Interviewer: The target is an archease domain-containing protein from Chloroflexota: MNGYKEVEHTADIALQVWAEDFYTLLRKAAEGLYALMGVKLATASTLQRLFTLPQGSKETILVDFLTELLFLVEEDGLFLSGFCFDASQDAISVRSTGEKILTLSREIKAVTFHNLHVETTDQGFSTTITFDV

The starting design is a 73-residue minibinder: QLTLAEQRLIAIYEDFIEQLLRSNLPRRESSEMLREFFYSTREEAHEMGISDDSIYRIQRRMWRRYRARFRQQ

In silico complex, binder last:
């Protein structure tokens, strides 16, 4: 008996995001990421989280932001929302509300730069983000 | 297929992770040190000729290995 079969090496999924301004784009990207992960929240109390992102291109800030969200899911089991952004010359401070995650239905290994462009549009910004799963 | 530069970056992170795992630090402090190390080595990785995409993918891989190994302690 002879044969061959194609073996899949990676699986990617993509998220299209659009918003009127860049920080709202980040908020929508976060919501989309958690939706892709299938987050179910516990009925527990909320808490606050603070982190910083380095200044850079919009693409780099977006990837760093979503990557921090992945770290917090994995390290602390936290879903973040209610983002407040405070930019300085060197960094962006991000403050948020955190809630404990009960379950996830899908693991996301990485946020990628694959074909990543944050486009300026008549109505604000638009991008498509590819994730490794 | 990993380039030689990518293999070197992985080895740098593996060595640092071994040091963290042996340090007996609390998990949260250990994890923060690793994340800061990722940020501090980003420019050096660029100078080694590694693309942004590869740098972030390697860092995520190393983070996930660290997490798996830390739980085994």
């Amino acid at each position: 008996m002879n044969g061959y079969k194609e073996v899949e090496h990676t699986a990617d999924i993509a998220l299209q995001v659009w918003a009127e301004d860049f920080y709202t784009l980040l908020r929508k990207a976060a919501e989309g990421l958690y939706a892709l992960m299938g987050v179910k929240l516990a009925t527990a109390s909320t808490l606050q989280r603070l982190f910083t992102l380095p200044q850079g291109s919009k693409e780099t800030i977006l990837v760093d932001f979503l990557t921090e969200l992945l770290f917090l899911v994995e390290e602390d089991g936290l879903f973040l929302s209610g983002f407040c952004f405070d930019a300085s010359q060197d960094a962006i401070s991000v403050r948020s509300t955190g809630e404990k995650i009960l379950t996830l239905s899908r693991e996301i290994k990485a946020v990628t730069f694959h074909n990543l462009h944050v486009e300026t549009t008549d109505q604000g910004f638009s991008t498509t983000i590819t994730f490794d799963v | 297929q990993l380039t030689l530069a990518e293999q070197r970056l992985i080895a740098i992170y593996e060595d640092f992770i071994e040091q963290l795992l042996r340090s007996n630090l609390p998990r949260r402090e250990s994890s923060e040190m690793l994340r800061e190390f990722f940020y501090s080595t980003r420019e050096e990785a660029h100078e080694m000729g590694i693309s942004d995409d590869s740098i972030y993918r390697i860092q995520r891989r190393m983070w996930r290995r660290y997490r798996a190994r830390f739980r085994q302690q």

Where do they meet?

Designer: The binder's second and third helices cover a target helix bearing Phe71 and the acidic Asp64, Glu68, Glu74 and Glu75, and reach toward target Ala110, Thr112 and Phe113. Every structure, and every rise or fall in binding, is computed rather than measured. Each trial mutates the baseline, the best binder so far.

Interviewer: Does Ser31 to Arg, in helix 2, weaken predicted binding?

Designer: Yes, greatly. Ser31 hydrogen-bonds to target Glu75, whereas arginine only rests against it, forming no salt bridge. A small polar side chain seems to fit better.

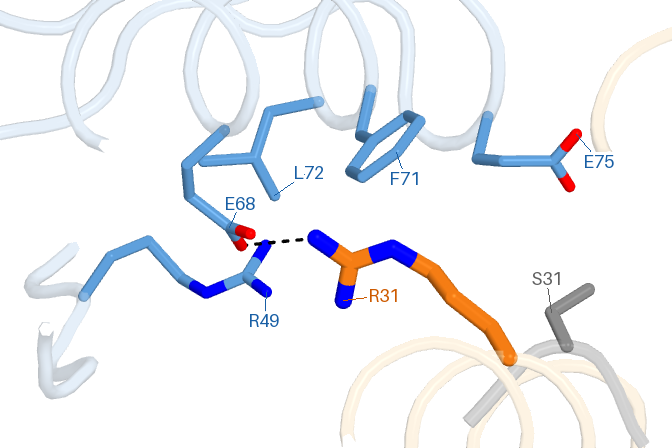
Ser31 to Arg near target Phe71 and Glu75, with the old side chain gray, the new one orange and target residues blue. Only one of the repeated predictions is pictured each time, with dashes for its possible hydrogen bonds; the description keeps to bonds found in a majority of the models.

Interviewer: Tell me whether Arg35 to Glu with Arg64 to Met gains or loses predicted affinity.

Designer: It loses a great deal. Arg35 pairs with target Glu68 and lies on Phe71, while Arg64, in helix 3, pairs with target Glu74 and Glu107. The variant has no reliable pose. Removing positive charge opposite these acids is a plausible cause.

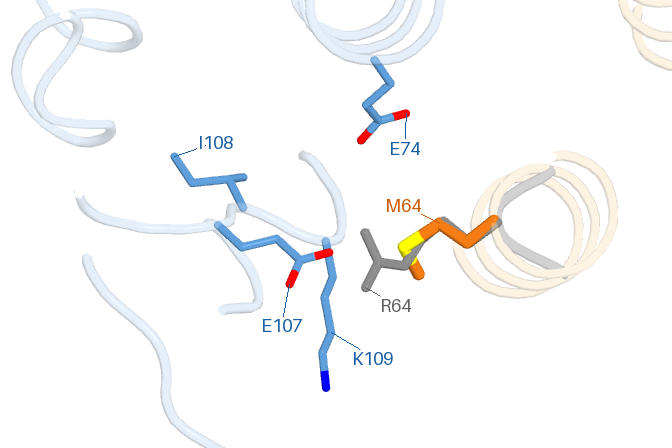
Arg64 to Met, overlaid on the baseline pose, near target Glu74 and Glu107.

Interviewer: Is it true that Leu4 to Pro, Arg28 to Gln and Asp52 to Lys would leave binding unaffected?

Designer: No, predicted binding drops sharply, and the binder cannot be placed with confidence. In the baseline, Arg28 pairs with target Asp76 and Asp52 touches target Phe113. Leu4 has no lasting contact, but proline could disrupt helix 1.

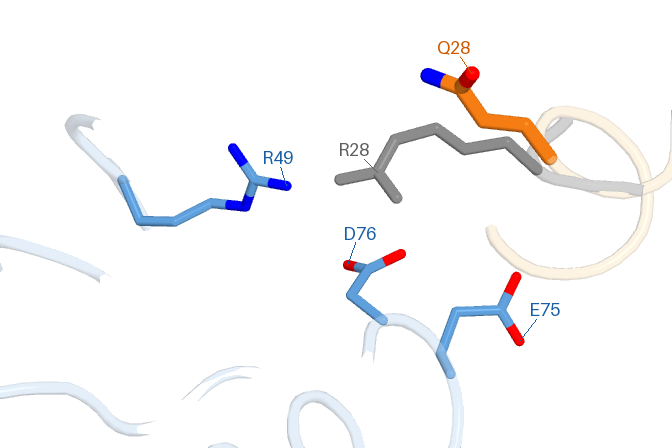
Arg28 to Gln, overlaid on the baseline pose, near target Arg49 and Asp76.

Interviewer: True or false: with Ser31 to Glu and Arg67 to Phe, predicted binding falls below the baseline.

Designer: True, far below. Glu31 loses the hydrogen bond to target Glu75 and may be repelled by it. Phe67 lies against target Phe71 and Glu75, but gives up arginine's salt bridge to Glu75 and hydrogen bond to the Glu74 backbone. Either mutation could be responsible.

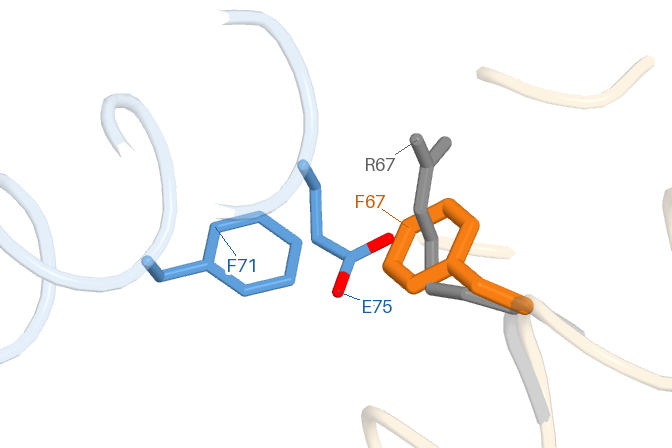
Arg67 to Phe near target Phe71 and Glu75, with the old binder overlaid on the new pose.

Interviewer: Does Arg28 to Gln alone make a weaker binder?

Designer: No, predicted binding is about the same, so the baseline stays. Glutamine just grazes target Glu75. It loses the salt bridge to target Asp76 but also removes a positive charge near target Arg49, and those effects may cancel. Alone, it doesn't explain the earlier triple mutant's drop.

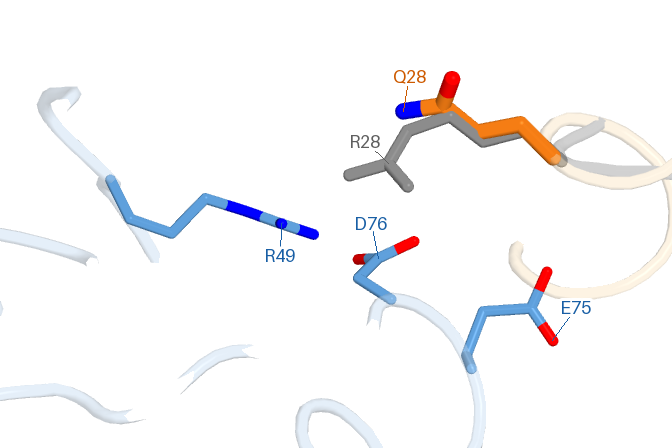
Arg28 to Gln near target Arg49, Glu75 and Asp76.

Interviewer: Does Arg57 to His with Arg60 to Ala gain or lose affinity?

Designer: It loses heavily in the prediction. His57 drops the salt bridge to target Asp132. Arg60 lies on target Leu70 and Ala110, pairs with Glu74 and hydrogen-bonds to the Lys109 backbone, while alanine only brushes Ala110. Binder Arg64 also loses its salt bridges, so helix 3 probably loosens.

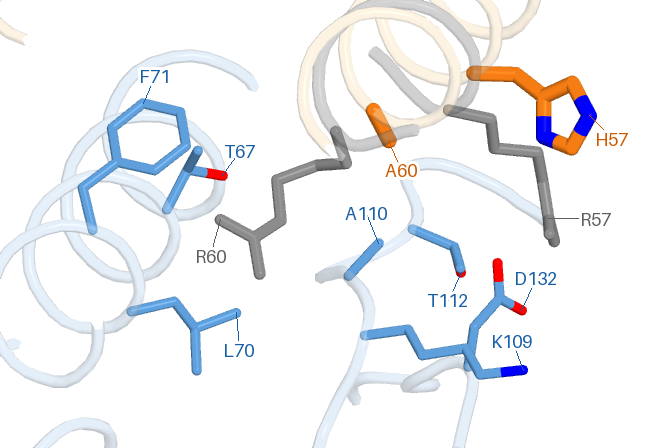
Arg57 to His and Arg60 to Ala near target Leu70, Ala110 and Asp132.

Interviewer: Would Tyr39 to Asn, Asp53 to Tyr and Trp63 to Phe leave binding unaffected?

Designer: No, it is predicted to fall steeply, with no dependable pose. In the baseline, Tyr39 touches target Pro54, Asp53 hydrogen-bonds to the backbone of target Phe113, and Trp63 covers target Phe71 and Glu75. This trial can't separate the mutations' effects.

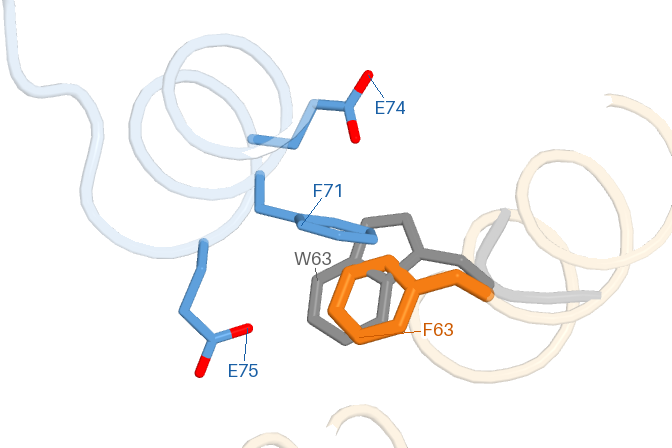
Trp63 to Phe, overlaid on the baseline pose, near target Phe71, Glu74 and Glu75.

Interviewer: True or false: with Arg35 to Val, the binder no longer matches the baseline.

Designer: True, predicted binding is much weaker. Valine can't replace the salt bridge to target Glu68, and the binder adopts a different pose, with Val35 against target Phe113 instead of Phe71. Arginine's charge and reach probably help set the orientation.

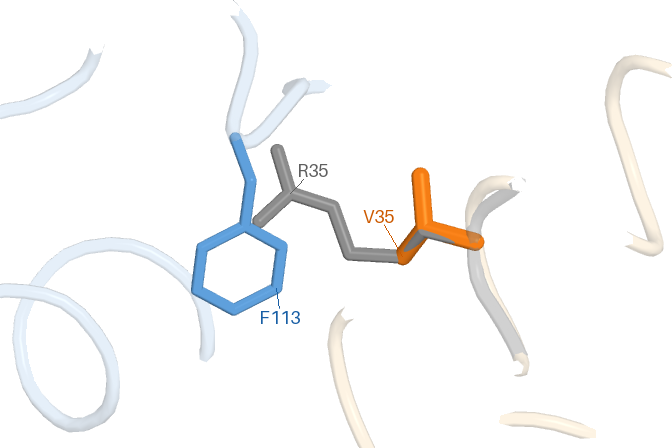
Arg35 to Val near target Phe113, with the old binder overlaid on the new pose.

Interviewer: Do Arg57 to Ala and Arg64 to Lys weaken binding?

Designer: Yes, by a wide predicted margin. Ala57 loses contact with target Thr112 and Asp132. Lys64 keeps its charge but, in this variant, only skims target Lys109 instead of pairing with Glu74 and Glu107. The lost salt bridges are a likely reason.

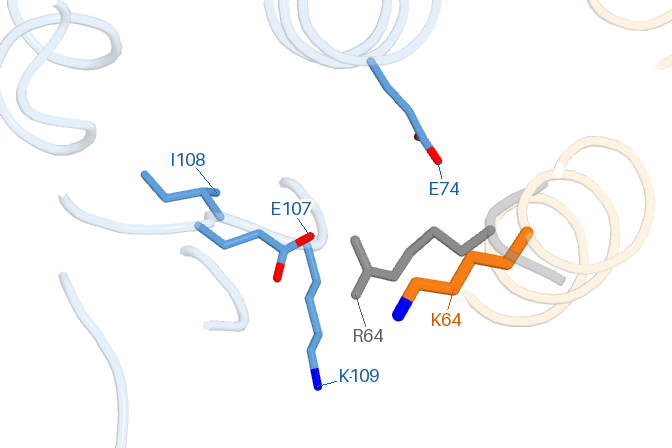
Arg64 to Lys near target Glu74, Glu107 and Lys109.

Interviewer: Tell me whether Phe38 to Ile gains or loses affinity.

Designer: It loses predicted affinity. Phe38, in helix 2, sits against target Phe71, and isoleucine makes no lasting contact. It is hydrophobic too, but apparently lacks the ring's reach.

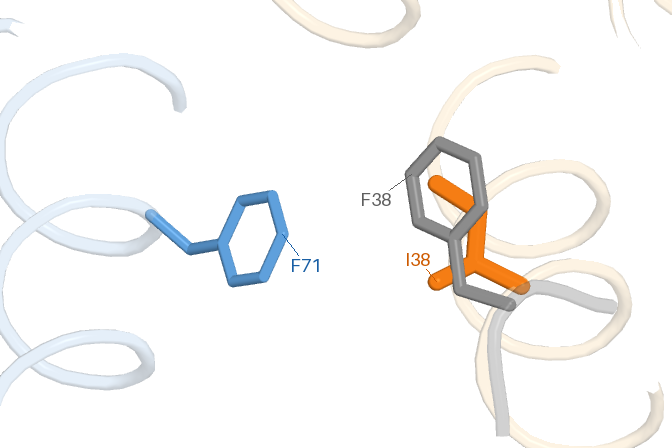
Phe38 to Ile near target Phe71.

Interviewer: Is it true that Asp52 to Gln with Trp63 to Phe would leave binding unaffected?

Designer: No, predicted binding rises, and this becomes the baseline. Gln52 still touches target Phe113. Phe63 still covers target Phe71 and Glu75, despite losing tryptophan's hydrogen bond to Glu74, and binder Arg27 gains a salt bridge to target Asp76. Shedding a negative charge might suit this acidic target, but neither mutation is tested alone.

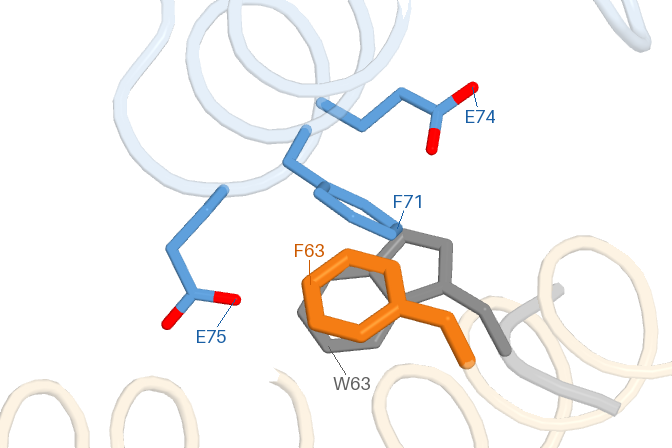
Trp63 to Phe near target Phe71, Glu74 and Glu75.

Interviewer: True or false: Arg28 to Glu, Phe38 to Met and Arg60 to Asp bind less well than that baseline.

Designer: True, far less well by prediction. None of the new side chains holds a contact, so the salt bridges to target Asp76 and Glu74 go, along with their packing on Phe71. The pose shifts and binder Arg27 loses its partners. Acids facing acids probably contribute.

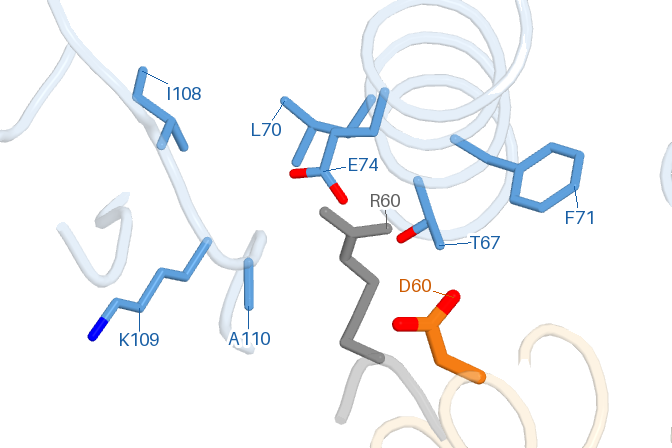
Arg60 to Asp near target Leu70, Phe71 and Glu74.

Interviewer: Does Gln59 to Asn, in helix 3, make a weaker binder?

Designer: No, a stronger one in the prediction, so it is carried forward. Gln59 has no lasting contact, and asparagine hardly reaches target Phe71. Binder Arg60 gains a hydrogen bond to the backbone of target Ile108, and binder Arg64 settles against target Glu74, so the benefit may be indirect.

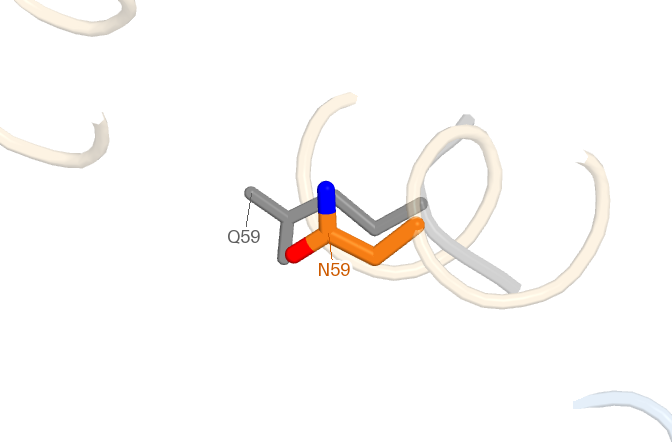
Gln59 to Asn, with no target residue close enough to be drawn.

Interviewer: Do Gln7 to Arg, Gln52 to Val and Arg67 to Val gain or lose affinity?

Designer: They gain predicted affinity, and all three join the baseline. Position 7 stays off the interface. Val52 keeps the contact with target Phe113, whose ring may suit a nonpolar partner. Val67 rests on target Glu75 but loses the hydrogen bond to the Glu74 backbone. The contacts don't clearly explain the gain.

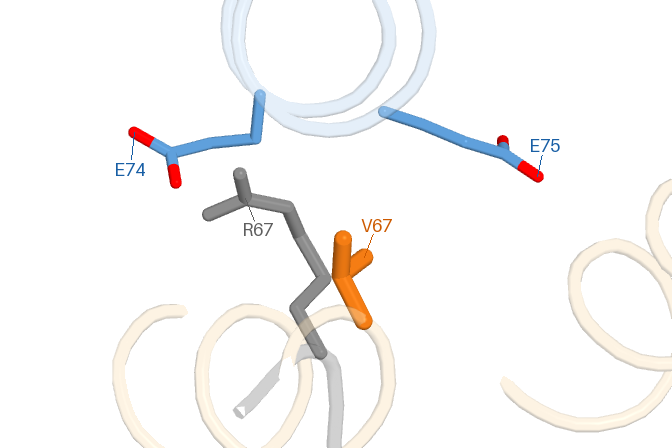
Arg67 to Val near target Glu74 and Glu75.

Interviewer: Would Arg60 to Ile with Arg64 to Lys leave binding unaffected?

Designer: No, it is predicted to rise, and both are kept. Ile60 gives up arginine's salt bridge and backbone hydrogen bonds to nestle against target Thr67 and Ala110. Lys64 now lies on target Glu74 and pairs with Glu107. Isoleucine may supply nonpolar bulk that alanine and aspartate lack, though the credit belongs to the pair.

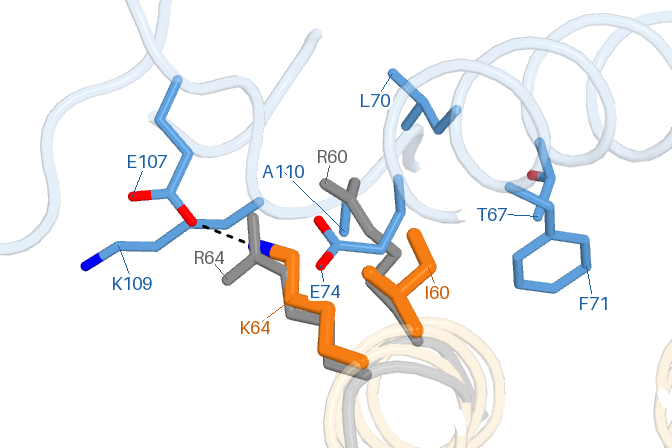
Arg60 to Ile and Arg64 to Lys near target Thr67, Glu74, Glu107 and Ala110.

Interviewer: True or false: with Ser31 to Tyr and Asp53 to Leu, binding falls below the baseline.

Designer: True, the predicted loss is large. Tyr31 touches target Glu75 without serine's hydrogen bond. Leu53 still meets target Thr112 but cannot hydrogen-bond to the Phe113 backbone. Added bulk apparently doesn't make up for those bonds.

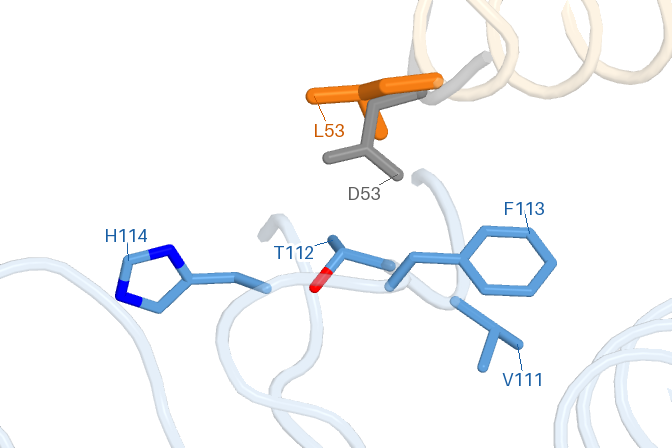
Asp53 to Leu near target Thr112 and Phe113.

Interviewer: Which design comes out best?

Designer: The baseline after Arg60 to Ile and Arg64 to Lys, which also carries Arg7, Val52, Asn59, Phe63 and Val67. It has a confidently modelled interface and is predicted to bind far better than the start: QLTLAERRLIAIYEDFIEQLLRSNLPRRESSEMLREFFYSTREEAHEMGISVDSIYRINIRMFKRYVARFRQQ

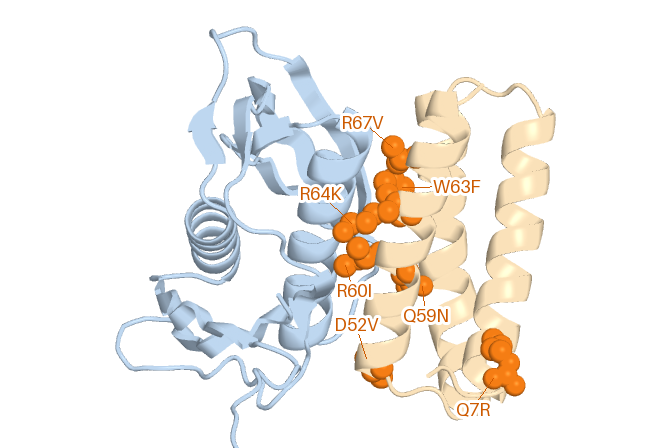
The final complex, with the target pale blue, the binder pale orange and side chains that differ from the start as orange spheres.

Interviewer: What does this target want from a binder?

Designer: The predictions favor hydrophobic packing ringed by positive charge. Binder Phe38 and Phe63 cover target Phe71, Ile60 meets target Thr67 and Ala110, and Val52 meets target Phe113. Around them, binder Arg35 pairs with target Glu68 and Glu75, Arg57 with Asp132, and Lys64 with Glu107. Small polar side chains are favored at binder positions 31 and 53, for hydrogen bonds to target Glu75 and the Phe113 backbone. Binder Arg27, Arg42 and Tyr56 also make contacts, but are never mutated.

The clearest things to avoid, from single mutations, are arginine at 31, valine at 35 and isoleucine at 38. Combined mutations also argue against acids facing the target's acids, and against replacing Arg57 or Asp53. Not every arginine is needed, though: predicted binding tolerates glutamine at 28, and the best design has nonpolar residues at 60 and 67.